Student: The target is a DUF3293 domain-containing protein from Nitrosomonadales, possibly a single domain of it, and the binder is a nanobody.

Target sequence: MITSPLLESYESADYHVDASPSFILKIGIHSPELESIYKTSHKHTAAFITAFNPCSQELSNQENKDRNHKLENLIESLHVDYIHGEGKCGHEDWDGEESFLIFGISEKKASEIGKEFKQNAIVWCDKDAIPQLLLLK

Starting nanobody: QVQLVESGGGLVQPGGSLRLSCAASGFTFSDYTMNWYRQVPGQGLEWVTSIYTDGSADYADSVKGRFTVSRDNPKSTVSLQMNSLKPEDTGVYYCMALKEFPLIVYHWGQGTQVTVSS

In silico complex, binder last:
């Protein structure tokens, strides 16, 4: 069960997207950049997912990179468009969590991927381009 | 050096018209979808219209039939003709250029104020 301090951390985090220039997804805040990508690509969904730190348990940098390589391979096997990103907590000198923004994926499939990589939550973006925290049980 | 510069904003009475322009430089304009957004006071940015590289366009429901977007690729400009203006159209209007995959590249303009008031 995810409780208040962890949930607040996820809700306050910056979800960086490696476009040019980079932009930030924020939970509950409309993203015009994401919306414009939807319009241009004719996509209507996106999910921000990492394989870092399963169950919010800190792993070594190499273990996390290895997990993300597996995640990226899975994403590529789905034949969907994606871009690199990074989730960051804004109040500390944290090393960010390397992540992927995956376009044109169903909420169900995004949830399945997050659960496979033991994530407590993912960021889900429906057609309104307002990122929402999707808690995984 | 990439620039997008909006102009043509101003004060207009309800029912009036304005024509906005966005002049682009520093990138290959014809490769980009051009978007208009507006910042409504006290709210976030609202999508208004997109004009795609093939010249087709989409509009928000709130402006359909009143607004017309056009682009002039040789002049690297996009224009927004706004007719039958309402007080709820008040805001700062931004143009935004976006080119998708393989690399997402985008640029924001500086904005031009439109005020619809008696």
């Amino acid at each position: 069960m995810i409780t208040s301090p962890l949930l607040e951390s996820y809700e306050s985090a910056d979800y960086h997207v490696d476009a040019s220039p980079s932009f930030i997804l924020k939970i509950g805040i409309h993203s015009p950049e994401l919306e414009s990508i939807y319009k241009t690509s004719h996509k209507h969904t996106a999910a921000f997912i990492t394989a870092f730190n399963p169950c919010s348990q800190e792993l070594s940098n190499q273990e996390n990179k290895d997990r993300n390589h597996k995640l990226e391979n899975l994403i590529e096997s789905l034949h969907v468009d994606y871009i690199h990103g990074e989730g960051k907590c804004g109040h500390e000198d944290w090393d960010g969590e390397e992540s992927f923004l995956i376009f044109g994926i169903s909420e169900k499939k995004a949830s399945e991927i997050g659960k496979e990589f033991k994530q407590n939550a993912i960021v889900w973006c429906d057609k309104d381009a307002i990122p929402q925290l999707l808690l995984l049980k | 050096q990439v620039q997008l510069v909006e102009s043509g904003g101003g004060l207009v009475q309800p029912g009036g018209s304005l024509r906005l322009s966005c002049a682009a430089s520093g990138f290959t304009f014809s490769d980009y979808t051009m978007n208009w957004y507006r910042q409504v006071p006290g709210q976030g940015l609202e999508w208004v219209t997109s004009i795609y590289t093939d010249g087709s366009a989409d509009y928000a429901d709130s402006v359909k039939g009143r607004f017309t977007v056009s682009r002039d690729n040789p002049k690297s400009t996009v224009s927004l003709q706004m007719n039958s203006l309402k007080p709820e159209d008040t805001g700062v209007y931004y143009c935004m250029a976006l080119k998708e995959f393989p690399l997402i590249v985008y640029h924001w303009g500086q904005g031009t104020q439109v005020t619809v008031s008696s």

Where is the site?

Tutor: It centers on the target's helical stretch from P32 to S41, along with the A19 to S22 loop and strand residues F23, I83 and F103. Numbering is sequential along each chain, with no antibody scheme. All structures and outcomes here are computed predictions, with no binding measurements behind them.

Student: The first variant is L98D+L103S, in CDR3. L98 rests against the target's S36, I37 and T40, while L103 has no steady partner. What happens?

Tutor: Predicted binding is greatly reduced. The nanobody adopts a different pose, with D98 forming a salt bridge to the target's K109 near the like-charged E112. A carboxylate probably suits leucine's old niche poorly, though both mutations could contribute.

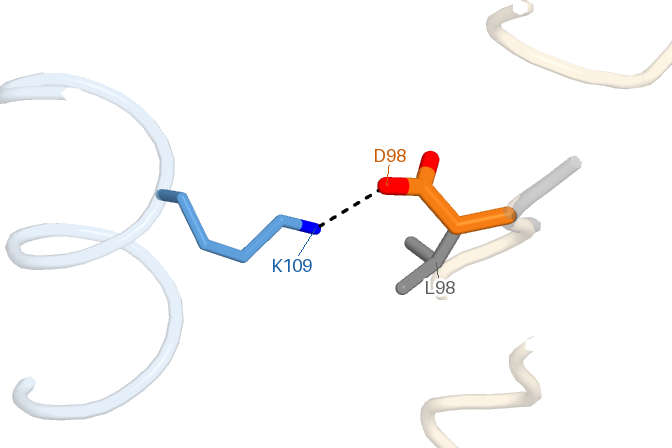
L98D and target K109, with the old binder overlaid on the new pose; old side chains are gray, new ones orange and target residues blue. Throughout, dashed lines are the polar contacts of just the one model drawn; some don't hold up in repeat predictions, and the text doesn't count them.

Student: And N35T+F101I? N35 in CDR1 grazes the target's S36, and F101 in CDR3 contacts its D81 and F103.

Tutor: This is a better predicted binder and becomes the parent sequence. T35 still grazes S36 and I101 has no steady contact, but the binder's Y52 now reaches the target's K39, and its I104 reaches F103. The benefit may be indirect, and neither mutation can be credited alone.

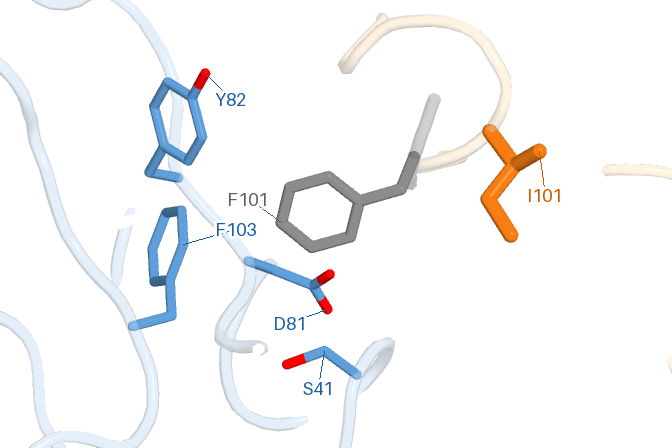
F101I with target S41, D81, Y82 and F103.

Student: What about T35R+Y106E? T35 brushes the target's S36. Y106 in CDR3 lies against its A19, S20, P21, F23 and E33, and hydrogen bonds to the backbone of S20, P21 and S22.

Tutor: The predicted effect is strongly negative, and no reliable pose emerges. Glutamate removes the ring and could repel the target's E33, while arginine may crowd the interface.

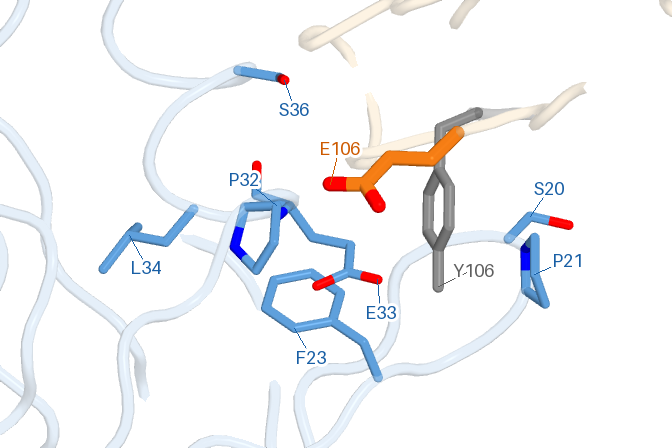
Y106E overlaid on the parent pose, with target S20, P21, F23 and E33.

Student: How does I104F+Y106I fare? Y106 holds that target loop, and I104 contacts the target's A19, I37, I83 and F103, with a backbone hydrogen bond to S20.

Tutor: It underperforms badly in silico. The pose shifts: I106 takes over the S20 bond and much of I104's patch, F104 bonds to the backbone of the target's Y82, and framework Y37 loses the target's P32. CDR3 seems to slip out of register, which new hydrogen bonds elsewhere do not offset.

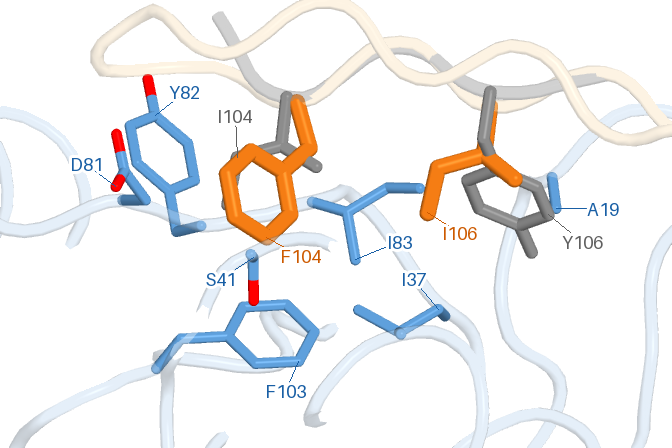
I104F+Y106I with the old binder overlaid on the new pose, near target A19, I37, Y82 and I83.

Student: Consider V105T+Y106D. V105 only skims the target's S20, beside Y106 and its loop contacts.

Tutor: The pair is expected to reduce affinity sharply, and its placement is uncertain. A short, charged aspartate near the target's E33 seems a poor substitute for the ring, but this variant cannot separate the mutations.

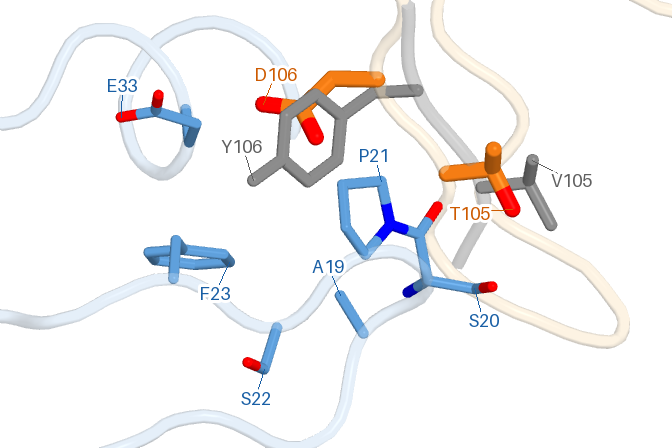
V105T+Y106D overlaid on the parent pose, with target S20, P21, F23 and E33.

Student: What does L103R do alone? The binder's L103 has no lasting target contact.

Tutor: It gives a far poorer predicted binder with no dependable pose. The contacts don't explain this; perhaps arginine disturbs the shape of CDR3.

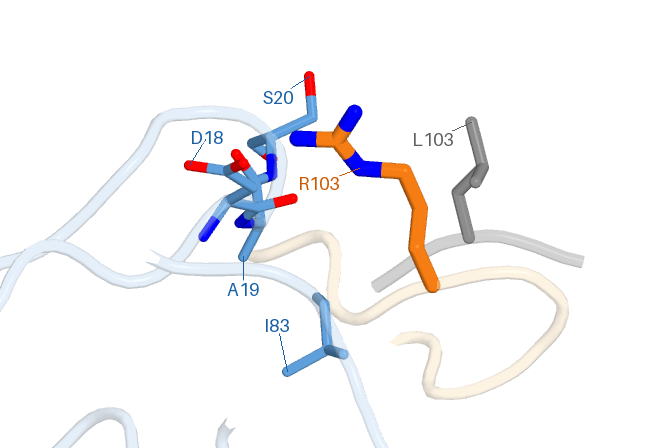
L103R overlaid on the parent pose, with target D18, A19, S20 and I83.

Student: And Y52R+Y106L? Y52 in CDR2 leans on the target's K39 and H42, and Y106 on the S20 loop.

Tutor: Predicted binding is much reduced. R52 hydrogen bonds to H42, but L106 has no steady contact, and framework W108 loses its hydrogen bond to the target's E33. Releasing the loop probably costs more than the new bond returns.

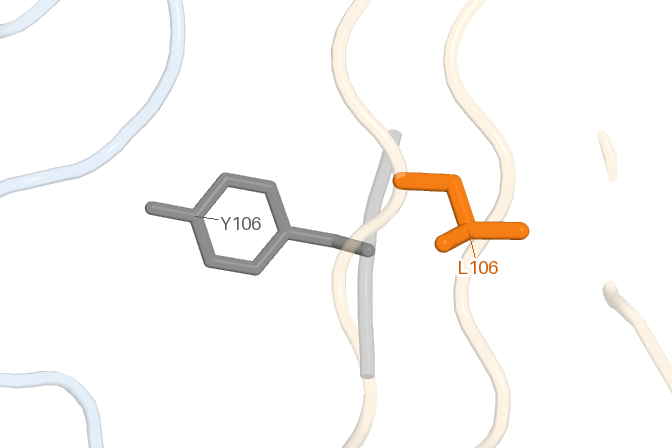
Y106L with the old binder overlaid on the new pose, and no target residue near enough to draw.

Student: Take Y52E+M96Y. Y52 touches the target's K39 and H42, and M96 in CDR3 touches its E33 and S36.

Tutor: The variant heavily underperforms in silico and cannot be placed with confidence. Glutamate might seem a natural partner for K39, but any such benefit is unseen. Tyrosine may fit poorly against the helix, though either mutation could be responsible.

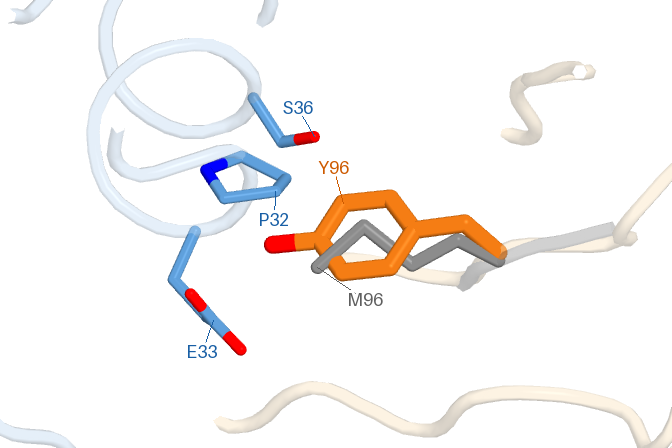
M96Y overlaid on the parent pose, with target P32, E33 and S36.

Student: What about Y52F+L98F? Y52 meets the target's K39 and H42, and L98 its S36, I37 and T40.

Tutor: Here the predicted effect is large and negative. F52 keeps only K39. F98 retains leucine's partners, yet the binder's T33 loses its hydrogen bond and packing with T40. The bulkier ring may push its neighbors off the helix.

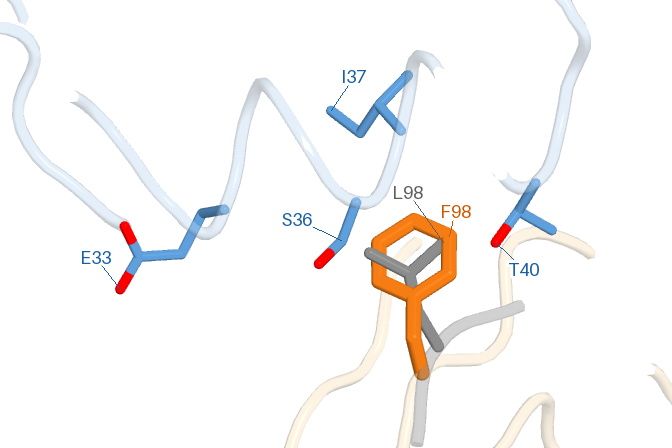
L98F with target E33, S36, I37 and T40.

Student: How about L98P+I104P? L98 sits on the target helix, and I104 covers the hydrophobic patch around the target's I83 while bonding to the S20 backbone.

Tutor: Affinity is expected to fall steeply, and no convincing pose remains. Proline restricts the backbone and has no amide hydrogen to donate, so it could distort CDR3 and disrupt the pairing with S20.

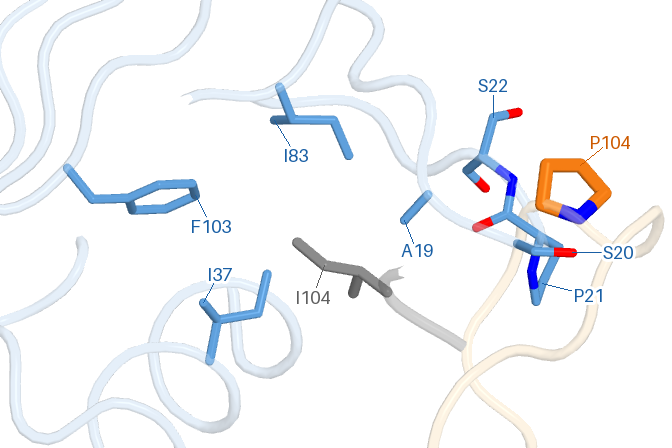
I104P overlaid on the parent pose, with target A19, S20, I37, I83 and F103.

Student: And Y52I+M96F, replacing the residue on the target's K39 and H42 and the one on its E33 and S36?

Tutor: Predicted binding is essentially unchanged, so the parent sequence stays. I52 only brushes its partners, F96 keeps methionine's, and framework Y37 and W108 lose hydrogen bonds to the helix. Neither original side chain appears indispensable, and a ring can apparently fit at 96.

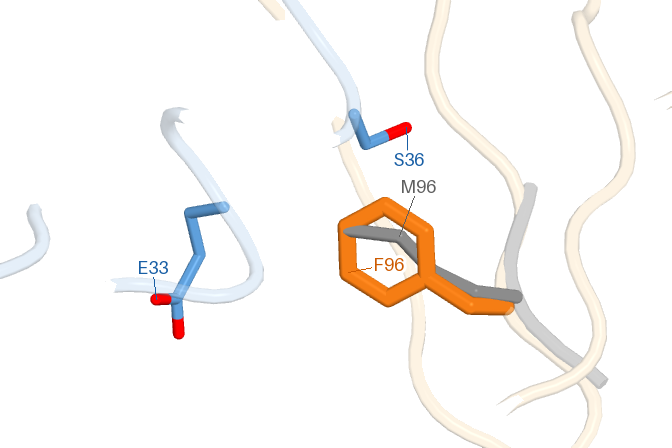
M96F with target E33 and S36.

Student: Y106F removes just the hydroxyl from the tyrosine lying against the target's S20 loop, F23 and E33. What follows?

Tutor: It is a much poorer predicted binder. F106 keeps the S20 backbone bond and still touches F23 and E33, but the bonds to P21 and S22 vanish, and the binder's M96 leaves the helix. As this is a lone mutation, the hydroxyl looks important, probably for fastening the ring to the loop.

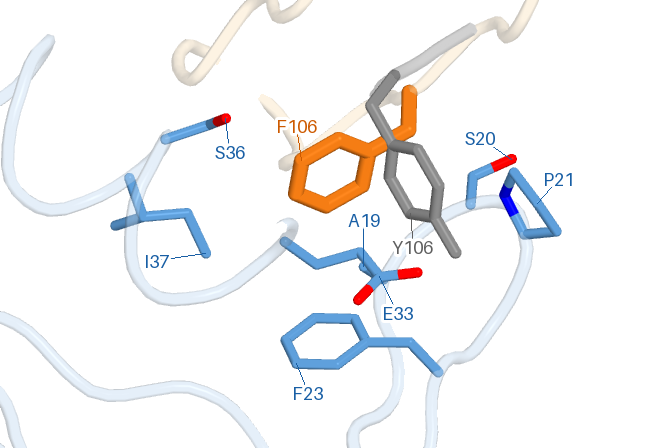
Y106F with target S20, P21, F23, E33 and I37.

Student: What of L98F+Y106W, enlarging both the leucine on the target's S36, I37 and T40 and the tyrosine on its loop?

Tutor: In silico it underperforms by a wide margin, without a trustworthy pose. Tryptophan cannot reproduce the hydroxyl's geometry, and both rings may be too bulky.

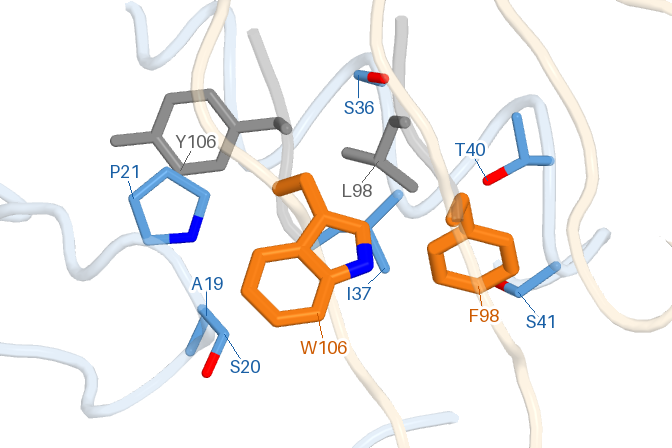
L98F+Y106W with target S20, P21, S36, I37 and T40.

Student: And T35G+Y106L? T35 lightly touches the target's S36, and Y106 bonds to its S20, P21 and S22.

Tutor: The predicted effect is severely negative. G35 has no steady contact, and L106 keeps the S20 bond but lies against the target's A19 and I37. The pose shifts, moving the binder's Y37 from P32 toward T40. Tyrosine at 106 may help set the register.

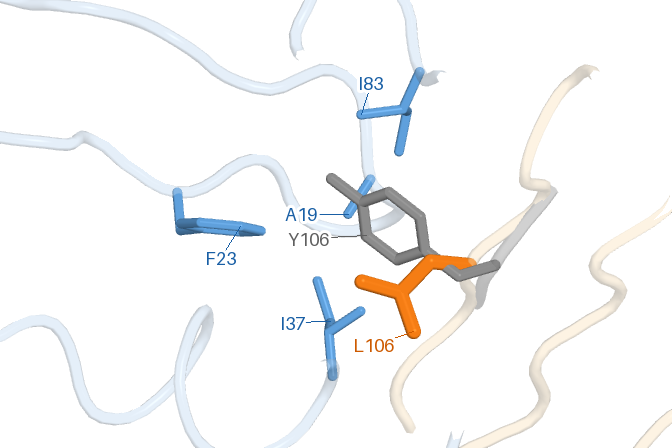
Y106L with the old binder overlaid on the new pose, near target A19, F23, I37 and I83.

Student: How does V105T do by itself, given that V105 hardly reaches the target's S20?

Tutor: Predicted binding is improved, making this the new parent sequence. T105 and the binder's L103 now both rest against S20, although Y106 loses the target's A19. Threonine keeps valine's branched shape and adds polarity, which may suit a serine neighbor. This also points to Y106D as the liability in the earlier pair.

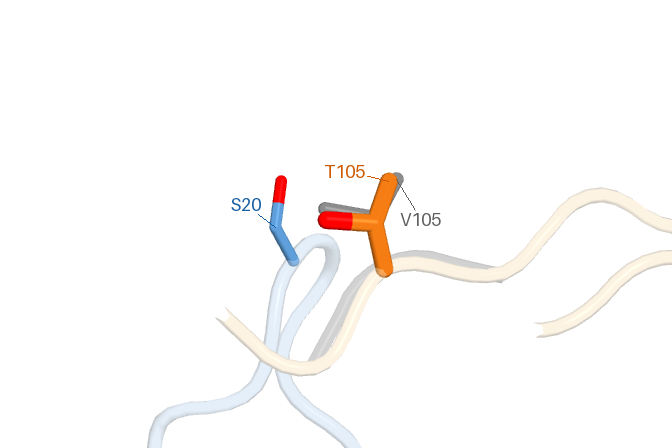
V105T with target S20.

Student: What about S50R? S50 in CDR2 has only a glancing contact with the target's K39.

Tutor: It is expected to reduce affinity substantially. R50 forms a salt bridge with the target's E35, hydrogen bonds to S36 and touches K39. However, the binder's W47, E100 and I104 lose contact with K39, T40 and F103, respectively. The long side chain seems to win its interactions at the expense of the wider fit.

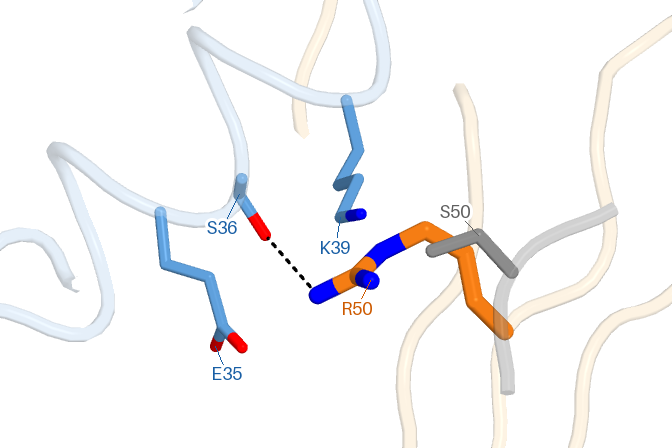
S50R with target E35, S36 and K39.

Student: Consider L98F+Y106I. L98 lies on the target's S36, I37 and T40, and Y106 on its S20 loop, F23 and E33.

Tutor: The result is a far poorer predicted binder. I106 lacks the bonds to P21 and S22. F98 keeps its partners, but the binder's T33 and E100 stop packing against T40, and E100 nears the target's like-charged D81. Crowding at 98 and a looser loop may both contribute.

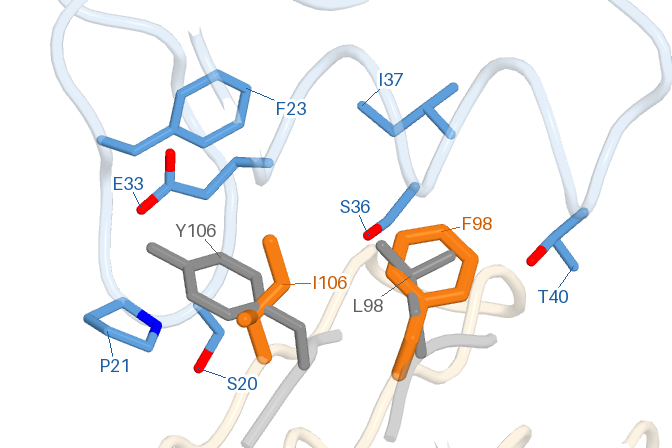
L98F+Y106I with target S20, P21, F23, E33, I37 and T40.

Student: And E100L+L103I? E100 in CDR3 contacts the target's T40 and S41, and L103 its S20.

Tutor: This variant outperforms the parent sequence in silico and is carried forward. L100 keeps T40 and S41, while I103 has no steady contact. Leucine may cover the helix end without the cost of partly burying a charge, but neither mutation is tested alone.

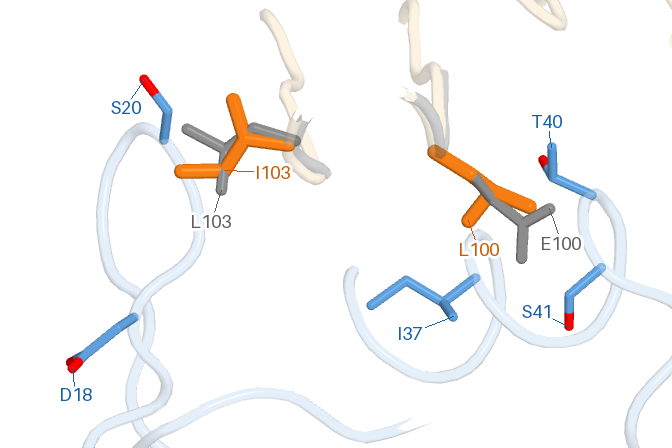
E100L+L103I with target S20, I37, T40 and S41.

Student: Which design is best overall?

Tutor: The one carrying N35T+E100L+F101I+L103I+V105T. It is a far better predicted binder than the start, with a confidently modelled interface.

Final nanobody: QVQLVESGGGLVQPGGSLRLSCAASGFTFSDYTMTWYRQVPGQGLEWVTSIYTDGSADYADSVKGRFTVSRDNPKSTVSLQMNSLKPEDTGVYYCMALKLIPIITYHWGQGTQVTVSS

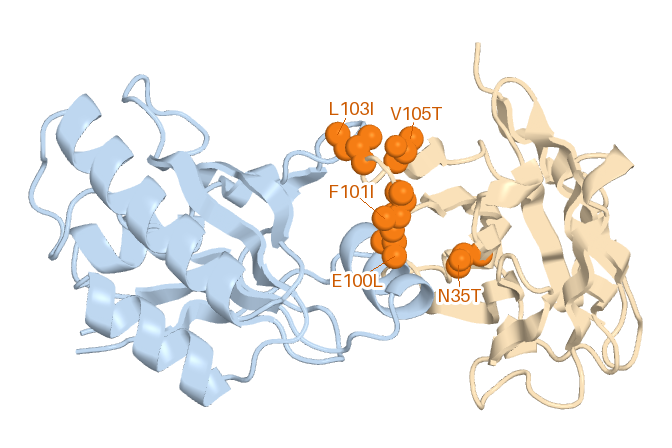
The final complex, with the target pale blue, the binder pale orange and side chains that differ from the start as orange spheres.

Student: So what does this target want from a binder?

Tutor: The predictions favor a CDR3 that pairs with the backbone of the target's S20. That means tyrosine at 106, whose ring covers the target's F23 and E33 and whose hydroxyl appears to secure the loop. Beside it, they favor threonine at 105 and isoleucine at 104, over the target's A19, I37, I83 and F103.

Along the target helix, they favor leucine at 98 and, more tentatively, at 100, with the binder's T33 bonding to T40. Framework Y37, L45 and W108 surround the target's P32, and W47 meets its E35 and K39, though these positions are never varied. Binder positions 52 and 96 tolerate some hydrophobic substitution.

The predictions argue against replacing Y106 and against arginine at 50 or 103. On evidence from paired mutations only, they also disfavor aspartate, proline or phenylalanine at 98, and proline or phenylalanine at 104. A new salt bridge is no predicted gain if it displaces the surrounding packing.